# Reading one binder's footprint, edit by edit

## The surface being covered

Let's start on the target's side. The binder covers a run of target strand rich in hydrophobic residues, with a glutamate in its middle, and the loops on either side, which offer polar side chains and exposed backbone. The target is the beta galactosidase jelly roll domain-containing protein from *Shewanella*, and the binder is a 63-residue minibinder. Nothing here is measured: the structures are predicted, and the effect of each sequence change is inferred from how a structure prediction model rates the interface.

Target sequence: MIKKLLFIIFYLAICPQTHGFELIAPGSQWRYYDREPALPKSWYLAEFDDSQWSMNRAQFGYGEEDENTVTNYGADKDNKYPVQYFRTRFVQLEAPIKSHLVLRLLVDDGARVYLNGVKIYQVNLSSAGGASQFATNSLIEHVWIEVPLENVNLIQGENTLAVSVHQLSPTSSDLSFDLALVNLSVSTDTPAN

Starting binder, our first parent sequence: RRLTYRAVIDPEFYPDPDDPDGNKRRYRATIRLYAEGDDDPIEVTTEGDADDYDYNVSKFLRR

In silico complex, binder last:
């Protein structure tokens, strides 16, 4: 009887995994603002004009050796800019319905994330804190946070993601930013192997 | 060389059962911390007032 052989082969197989569609891949291009003055609240709105911002690929930051793009923290290493700002756009061709999005975020130390002008995630910041607040805690270095986003909708056409990255203090030695956004509502066509 | 970590957070928010007015919310979140190349995470569960969620999660990820 062949059942025992099939049983053994089946249990030794690696479980297939379902992958979503990457709306934003790690290492993608972003426009970034790493200068003075601090930006007005409108900076995270979809219609904000970022055409004069610098543009390069993630990972962004300073103080590490793994950055693709080294950002400017100002002229005084003991009085660094509290916040650096990042924007990117992606196109959703089909009319979206309720999406199951997963955010993957590499950040040192705190961040606010806005999709089409609506805050969808925050980490290591006070909820009552201002736009230029410092982060609350010193996080583990090189940690990717992965979290499902609830009640988040894409629009048909252009979508804008805006991120502010907040340092721990004016004397912080490093800053890091990269991001991926995955739509699990789009089932992969990869067969289970 | 520095290790890369992956912190998979699975939060749940729900009405506070001890709030008769239904205005307060609580959270329960599981954090799974994976070191690079390791499929066995350190798993921690945290819960509390929903207003403390970000602080409590960030505190777990603190150096």
């Amino acid at each position: 009887m062949i059942k025992k052989l099939l049983f053994i082969i089946f249990y030794l197989a690696i479980c297939p995994q379902t992958h979503g569609f990457e709306l934003i891949a790690p290492g993608s291009q972003w426009r970034y603002y790493d200068r003075e003055p601090a930006l007005p609240k409108s900076w995270y709105l979809a219609e904000f004009d970022d055409s004069q911002w610098s543009m390069n690929r993630a990972q962004f930051g300073y103080g590490e050796e793994d950055e693709n793009t080294v950002t400017n923290y100002g002229a005084d290493k003991d009085n660094k800019y509290p916040v650096q700002y990042f924007r990117t756009r992606f196109v959703q061709l089909e009319a979206p319905i309720k999406s199951h999005l997963v955010l993957r975020l590499l950040v040192d130390d705190g961040a606010r994330v806005y999709l089409n002008g609506v805050k969808i995630y925050q980490v290591n910041l006070s909820s009552a804190g201002g736009a230029s607040q410092f982060a609350t805690n010193s996080l583990i270095e090189h940690v990717w946070i992965e979290v499902p986003l609830e009640n988040v909708n894409l629009i048909q056409g252009e979508n804008t993601l805006a991120v502010s990255v907040h340092q721990l203090s004016p004397t912080s030695s490093d800053l890091s930013f990269d991001l991926a956004l995955v739509n699990l509502s789009v089932s992969t066509d990869t067969p289970a192997n | 060389r520095r290790l890369t970590y992956r912190a998979v957070i699975d939060p749940e928010f729900y009405p506070d059962p001890d709030d008769p007015d239904g205005n307060k919310r609580r959270y329960r979140a599981t954090i799974r911390l994976y070191a690079e190349g390791d499929d066995d995470p350190i798993e921690v569960t945290t819960e509390g007032d929903a207003d403390d969620y970000d602080y409590n999660v960030s505190k777990f990820l603190r150096r």

In the starting model, binder strand 1 (Y5 to P11) runs along target H142 to P148. Binder helix 1 (D54 to L61) meets target V123 to L125, T136 and I140. The binder's two ends add charge, with R2 and R63 both reaching target E141.

## The first strand and the helix

The first step combines P11E, D54F and L61I. Model output for P11E/D54F/L61I: impaired binding to the target, by a large margin. In the parent sequence, P11 packs on target V147 and P148, D54 hydrogen-bonds to the backbone of target N124 and L125, and L61 packs on target I145. With the edits, the model no longer settles on a placement, so there are no new contacts to read. F54 cannot replace D54's hydrogen bonds, which plausibly contributes, but three edits share this loss. The parent sequence stays.

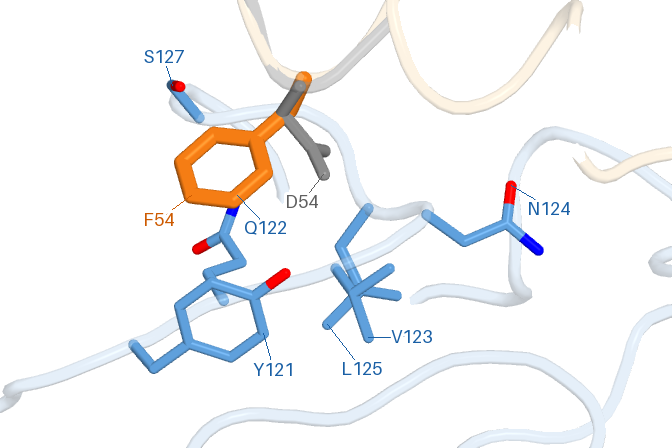
D54F laid onto the earlier design's pose, old side chain gray, new one orange, and target residues including Q122, V123, N124 and L125 blue. Only one of the repeated predictions is pictured each time, with dashes for its possible hydrogen bonds; only those that persist from model to model count as bonds in the text.

Next come I9V and Y55Q. By the model's reckoning, the I9V/Y55Q variant is a weaker binder than the parent sequence. I9 packs on target I145 and V147; V9 keeps V147 and the backbone hydrogen bond to E146 but gives up I145. Y55 packs on target T136, while Q55 finds no lasting partner. Lost contact at both positions fits the result, though the pair cannot divide the blame. We keep the parent sequence.

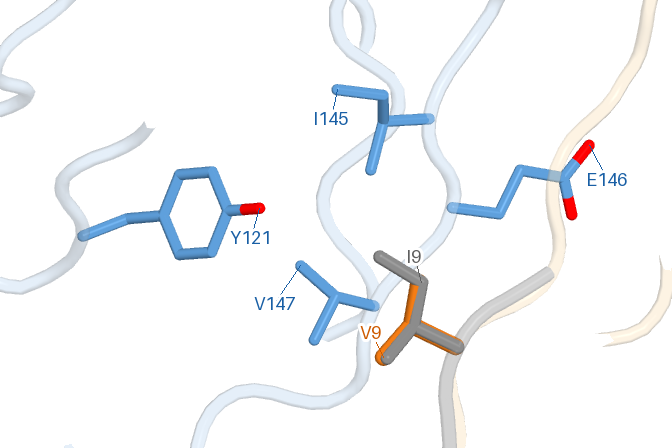
I9V beside target Y121, I145, E146 and V147.

I9V returns, now with D10Q. Predicted binding of the target by this binder after I9V/D10Q remains comparable. V9 again lets go of target I145 and holds E146 and V147. D10 has no steady target contact; Q10 just grazes P148. Uncharged Q10 may sit more easily by that proline and offset the smaller V9, but this is only a guess. The parent sequence is unchanged.

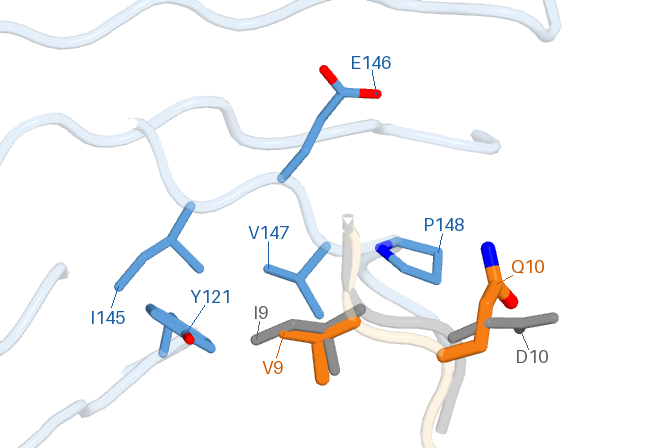
I9V and D10Q beside target I145, E146, V147 and P148.

## The helix and the chain's end

This step joins Y55F, L61M and R63K. Against the target, the Y55F/L61M/R63K form is predicted to perform worse than the parent sequence. F55 only brushes target T136 and N137, and M61 keeps L61's contacts with I140 and I145. The clearest change is at 63. R63 forms salt bridges with target D108 and E141 and hydrogen-bonds through its side chain to S138 and the backbone of L139; K63 keeps only the E141 salt bridge from that set. Lysine has fewer hydrogen-bonding groups than arginine, a possible reason. The parent sequence stands.

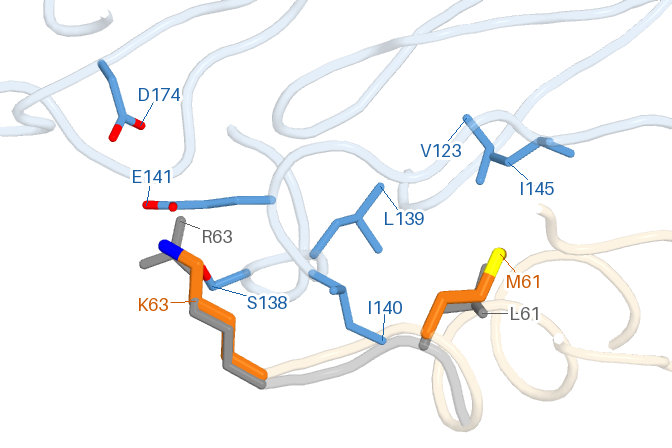
L61M and R63K beside target residues including S138, L139, I140, E141 and I145.

Now R6F and R63H. Variant R6F/R63H → predicted affinity loss, and a large one. R6 forms a salt bridge with target E146, and R63 has the charged contacts just described. The variant has no reliable modelled placement. Phenylalanine carries no charge to answer E146, which may be part of the cause, but R63 changes too. Neither edit is carried forward.

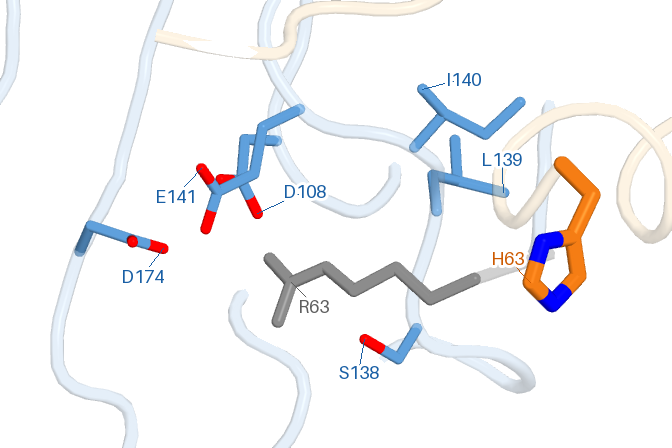
R63H laid onto the earlier design's pose, beside target residues including D108, S138, L139 and E141.

## The strand's middle and far end

A7R and D54E come together. Model output for A7R/D54E: impaired binding to the target, again by a large margin. A7 hydrogen-bonds through its backbone to target W144 and E146. D54 supplies the side-chain hydrogen bonds to the target loop, and E54 keeps the charge on a longer chain. The binder's position becomes uncertain, so the new contacts are unknown. Arginine's bulk may be hard to fit where the strand lies against the target. The parent sequence remains.

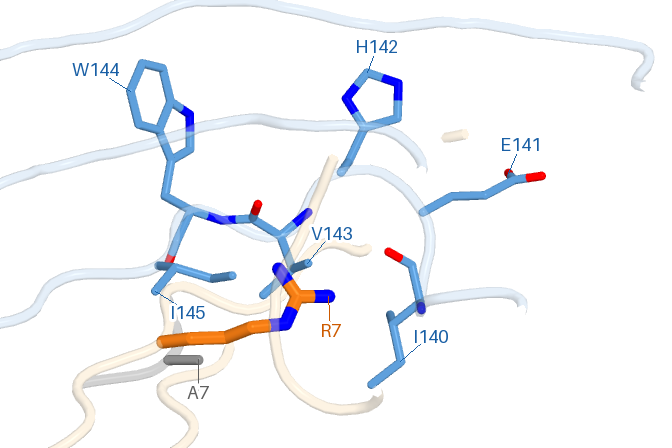
A7R laid onto the earlier design's pose, beside target residues including V143, W144 and I145.

Here the edits are D10Q, F13Y and T30V. By the model's reckoning, the D10Q/F13Y/T30V variant is a stronger binder than the parent sequence. Q10 grazes target P148 and Y13 grazes E150, where D10 and F13 had no steady contact; residue 30 touches nothing before or after. Elsewhere, binder Y53 gains packing and a hydrogen bond with target Y121, while R63 loses its packing on L139. Y13's added hydroxyl may suit the neighborhood of charged E150, but the contacts explain only part of the gain. All three edits are carried forward in a new parent sequence.

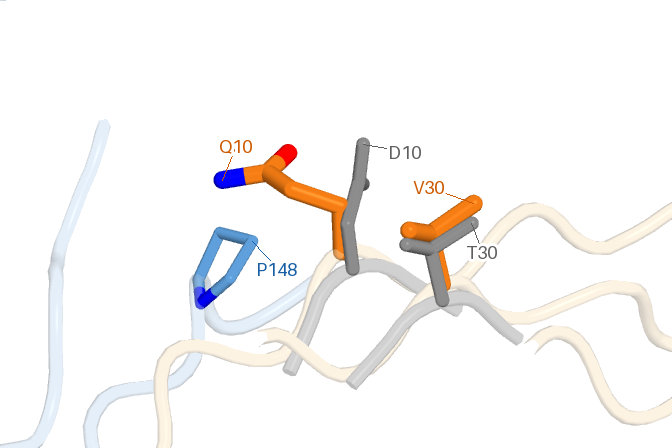
D10Q and T30V, with target P148 drawn.

Onto that parent go A7H, L61R and R63F. Predicted binding of the target by this binder after A7H/L61R/R63F deteriorates sharply. A7 still makes its backbone hydrogen bonds to target W144 and E146, L61 still packs on I145, and R63 still pairs with E141. After the edits, the model offers no trustworthy arrangement. R61 would bring charge to a spot where leucine meets a hydrophobic residue, one plausible problem among three edits. The parent sequence holds.

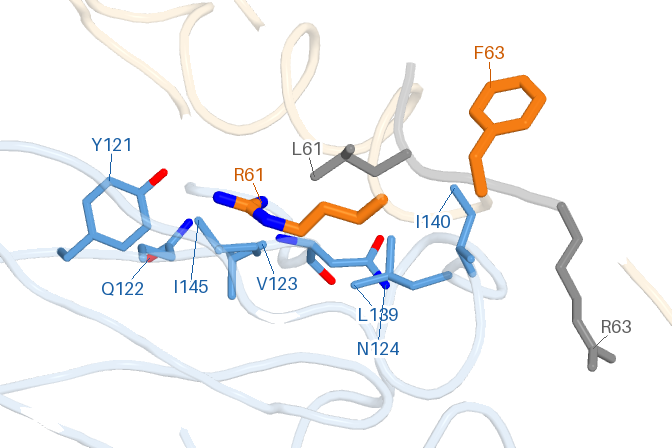
L61R and R63F laid onto the earlier design's pose, beside target residues including L139, I140 and I145.

## Strand and helix together

Y5F and V8L are next. Against the target, the Y5F/V8L form is predicted to perform worse than the parent sequence. F5 keeps its backbone hydrogen bonds to target H142 and W144 and its packing on V143, but loses I140. L8 packs on E146, as V8 does. Farther off, R2 loses its salt bridge with E141, D54 loses its hydrogen bond to N124, and S58 exchanges N124 for N137. Fewer polar and charged contacts may account for the drop. The edits are dropped.

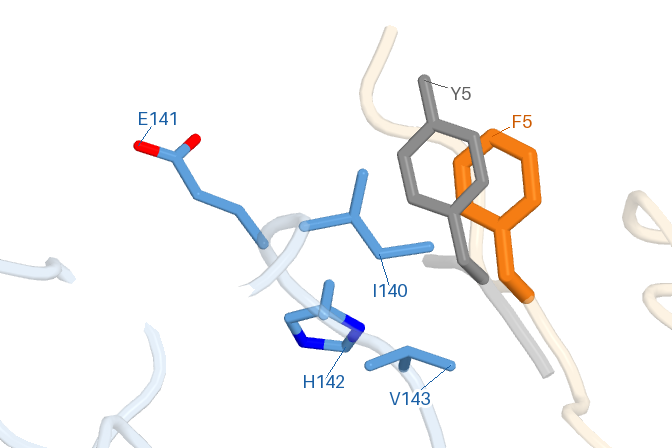
Y5F beside target I140, E141, H142 and V143.

This step takes D54Q with R62I. Variant D54Q/R62I → predicted affinity loss. D54 now hydrogen-bonds to target Q122 as well as to the backbone of N124 and L125. Q54 reaches only the backbone of Q122, while I62 still packs on N137 and adds S138. Binder P11 also loses V147, and Y53 loses Y121. Glutamine, longer and uncharged, seems a poor stand-in for aspartate, though R62I may share the effect. The parent sequence is kept.

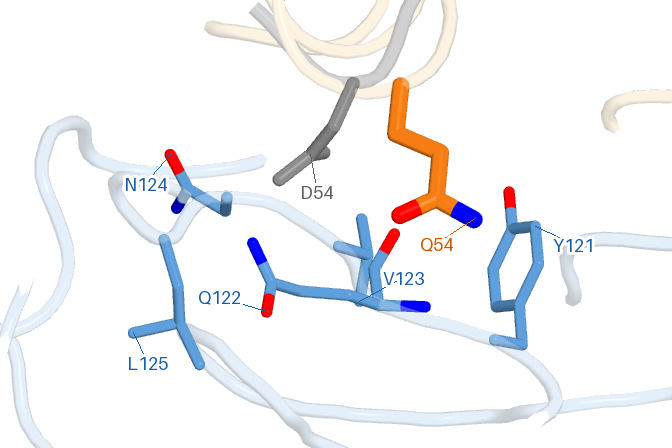
D54Q beside target Y121, Q122, V123, N124 and L125.

Y5M now joins I9V. Model output for Y5M/I9V: impaired binding to the target, with a large drop. Both residues keep their backbone hydrogen bonds, but M5 loses target I140 and V9 loses V147. Y53 also loses Y121. Methionine lacks tyrosine's aromatic ring, which may matter here, though I9V clouds the reading. Neither edit is adopted.

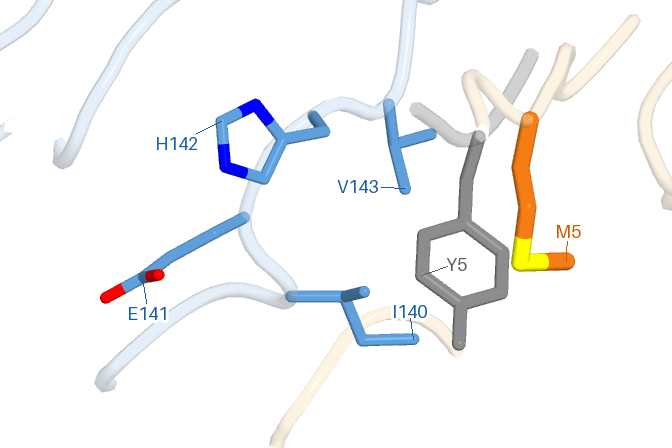
Y5M beside target I140, E141, H142 and V143.

A7L and D54N follow. By the model's reckoning, the A7L/D54N variant is a far weaker binder than the parent sequence. A7's backbone contacts with target W144 and E146 and D54's hydrogen bonds to the 122–125 stretch are both at stake, and the predicted placement falls apart. Leucine has no charge, yet the result resembles those of R7 and H7, so size may be the trouble at 7. N54, which loses aspartate's charge, could also contribute. The parent sequence stays.

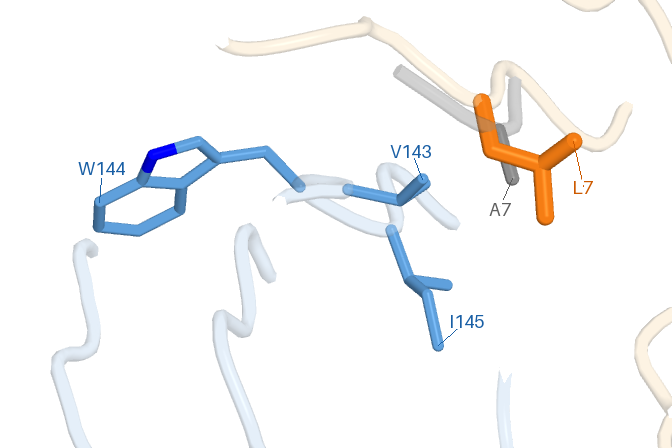
A7L beside target V143, W144 and I145.

## The edges of the interface

L3Q and Y55Q form the next pair. Predicted binding of the target by this binder after L3Q/Y55Q improves. Q3 brushes target E141 and H142 just as L3 does, and residue 55 has no steady contact in this parent, before or after. The contacts therefore don't explain the gain; polar side chains may simply suit these loosely engaged positions better. Both edits enter the new parent sequence.

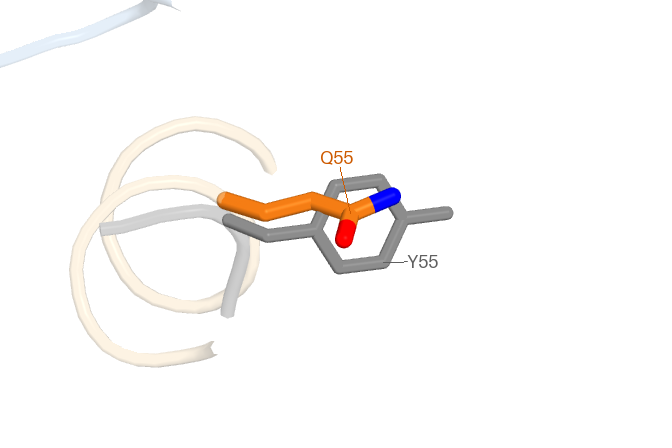
Y55Q, with no target residue close enough to be drawn.

I9V appears again, with D54G. Against the target, the I9V/D54G form is predicted to perform worse than the parent sequence. V9 loses target I145 but keeps E146 and V147. G54 merely skims Q122, V123 and N124, and D54's hydrogen bonds are gone. Y13 gains packing on E150, while Y53 swaps Y121 for V147 and P11 loses V147. Glycine has no side chain with which to replace aspartate's bonds, a likely contributor. The parent sequence remains.

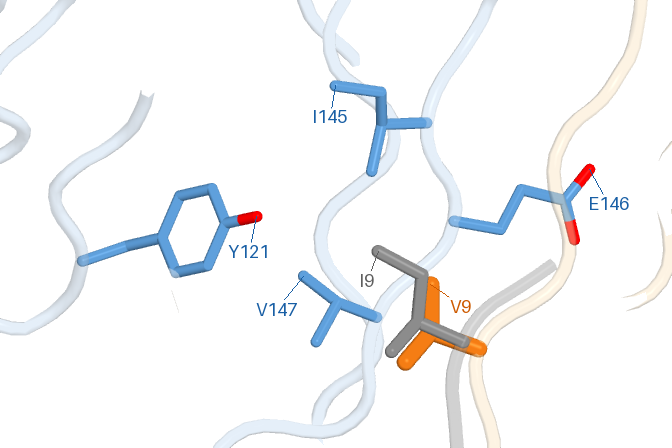
I9V, in the variant that also carries D54G, beside target Y121, I145, E146 and V147.

I9V comes once more, with D21S. Variant I9V/D21S → predicted affinity loss. V9 gives up target I145 as before. Residue 21 sits in a loop without steady target contact in either form, and R63 gains packing on I140. The smaller side chain at 9 is the visible deficit, though an indirect effect of D21S cannot be excluded. Neither edit is kept.

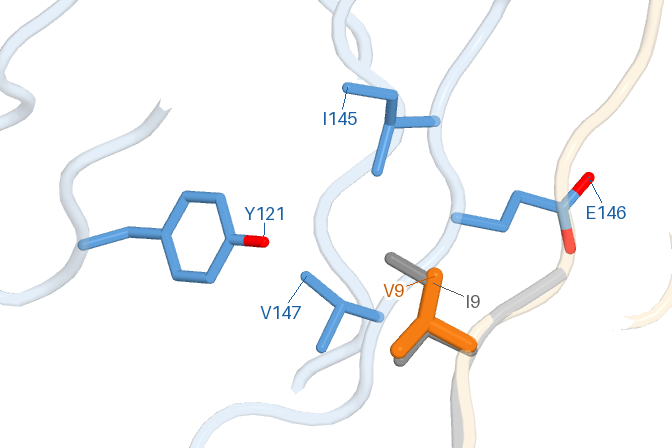
I9V, in the variant that also carries D21S, beside target Y121, I145, E146 and V147.

Y53L and S58A make up this step. Model output for Y53L/S58A: improved binding to the target. L53 loses Y53's packing and hydrogen bond with target Y121, and A58 still packs on N124 but no longer hydrogen-bonds to its backbone. D54 loses contacts with V123 and N124, and P11 loses V147. In return, Y13 packs on E150, R25 forms a salt bridge with E150, and L61 adds V143. The new pairing of opposite charges may help outweigh the losses. Both edits are carried forward.

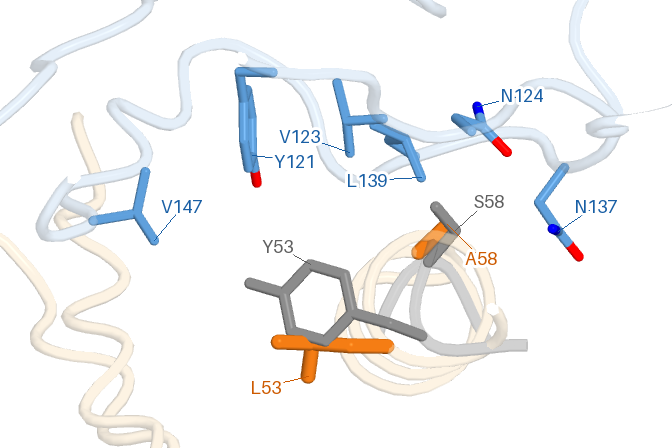
Y53L and S58A beside target residues including Y121, V123, N124 and N137.

## The whole interface, and what it asks for

That last parent sequence is the overall best, predicted to be far stronger than the start.

Final binder: RRQTYRAVIQPEYYPDPDDPDGNKRRYRAVIRLYAEGDDDPIEVTTEGDADDLDQNVAKFLRR

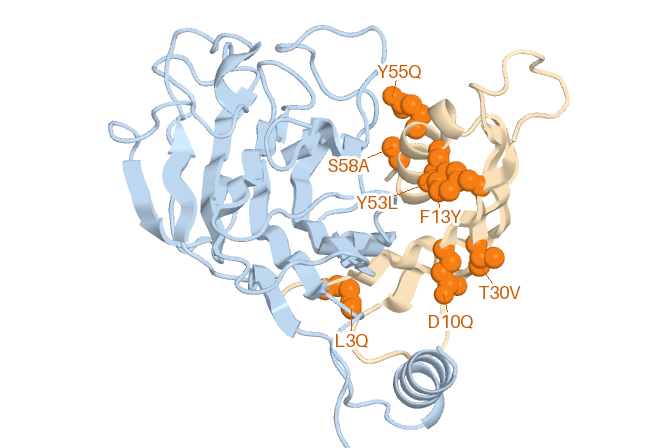
The whole final complex, target pale blue and binder pale orange, with side chains that differ from the start as orange spheres.

So what do the predictions favor against this target? Along strand 1, they favor small A7 beside target W144 and E146: arginine, histidine and leucine all coincide with large losses, always in company. They favor Y5, with its packing on I140 and V143, over phenylalanine or methionine. At 9, isoleucine looks safer than valine, which matches the parent once and otherwise falls in weaker variants, never alone.

Charge matters too. R6 faces E146 and R63 faces E141, and every variant that replaces either one is weaker, even with lysine at 63. On the helix, D54 is the favored anchor for the 122–125 stretch: phenylalanine, glutamate, asparagine, glutamine and glycine all appear in weaker variants. L61 belongs against I140, V143 and I145, where a charge looks unwise.

The edges are more forgiving. Glutamine at 3, 10 and 55, tyrosine at 13, leucine at 53 and alanine at 58 all sit in the best design, although Y55Q also appears in a weaker variant and none was tested alone. What to avoid, then, is bulk at 7, lost charge at 6 or 63, and any substitute yet tried for D54.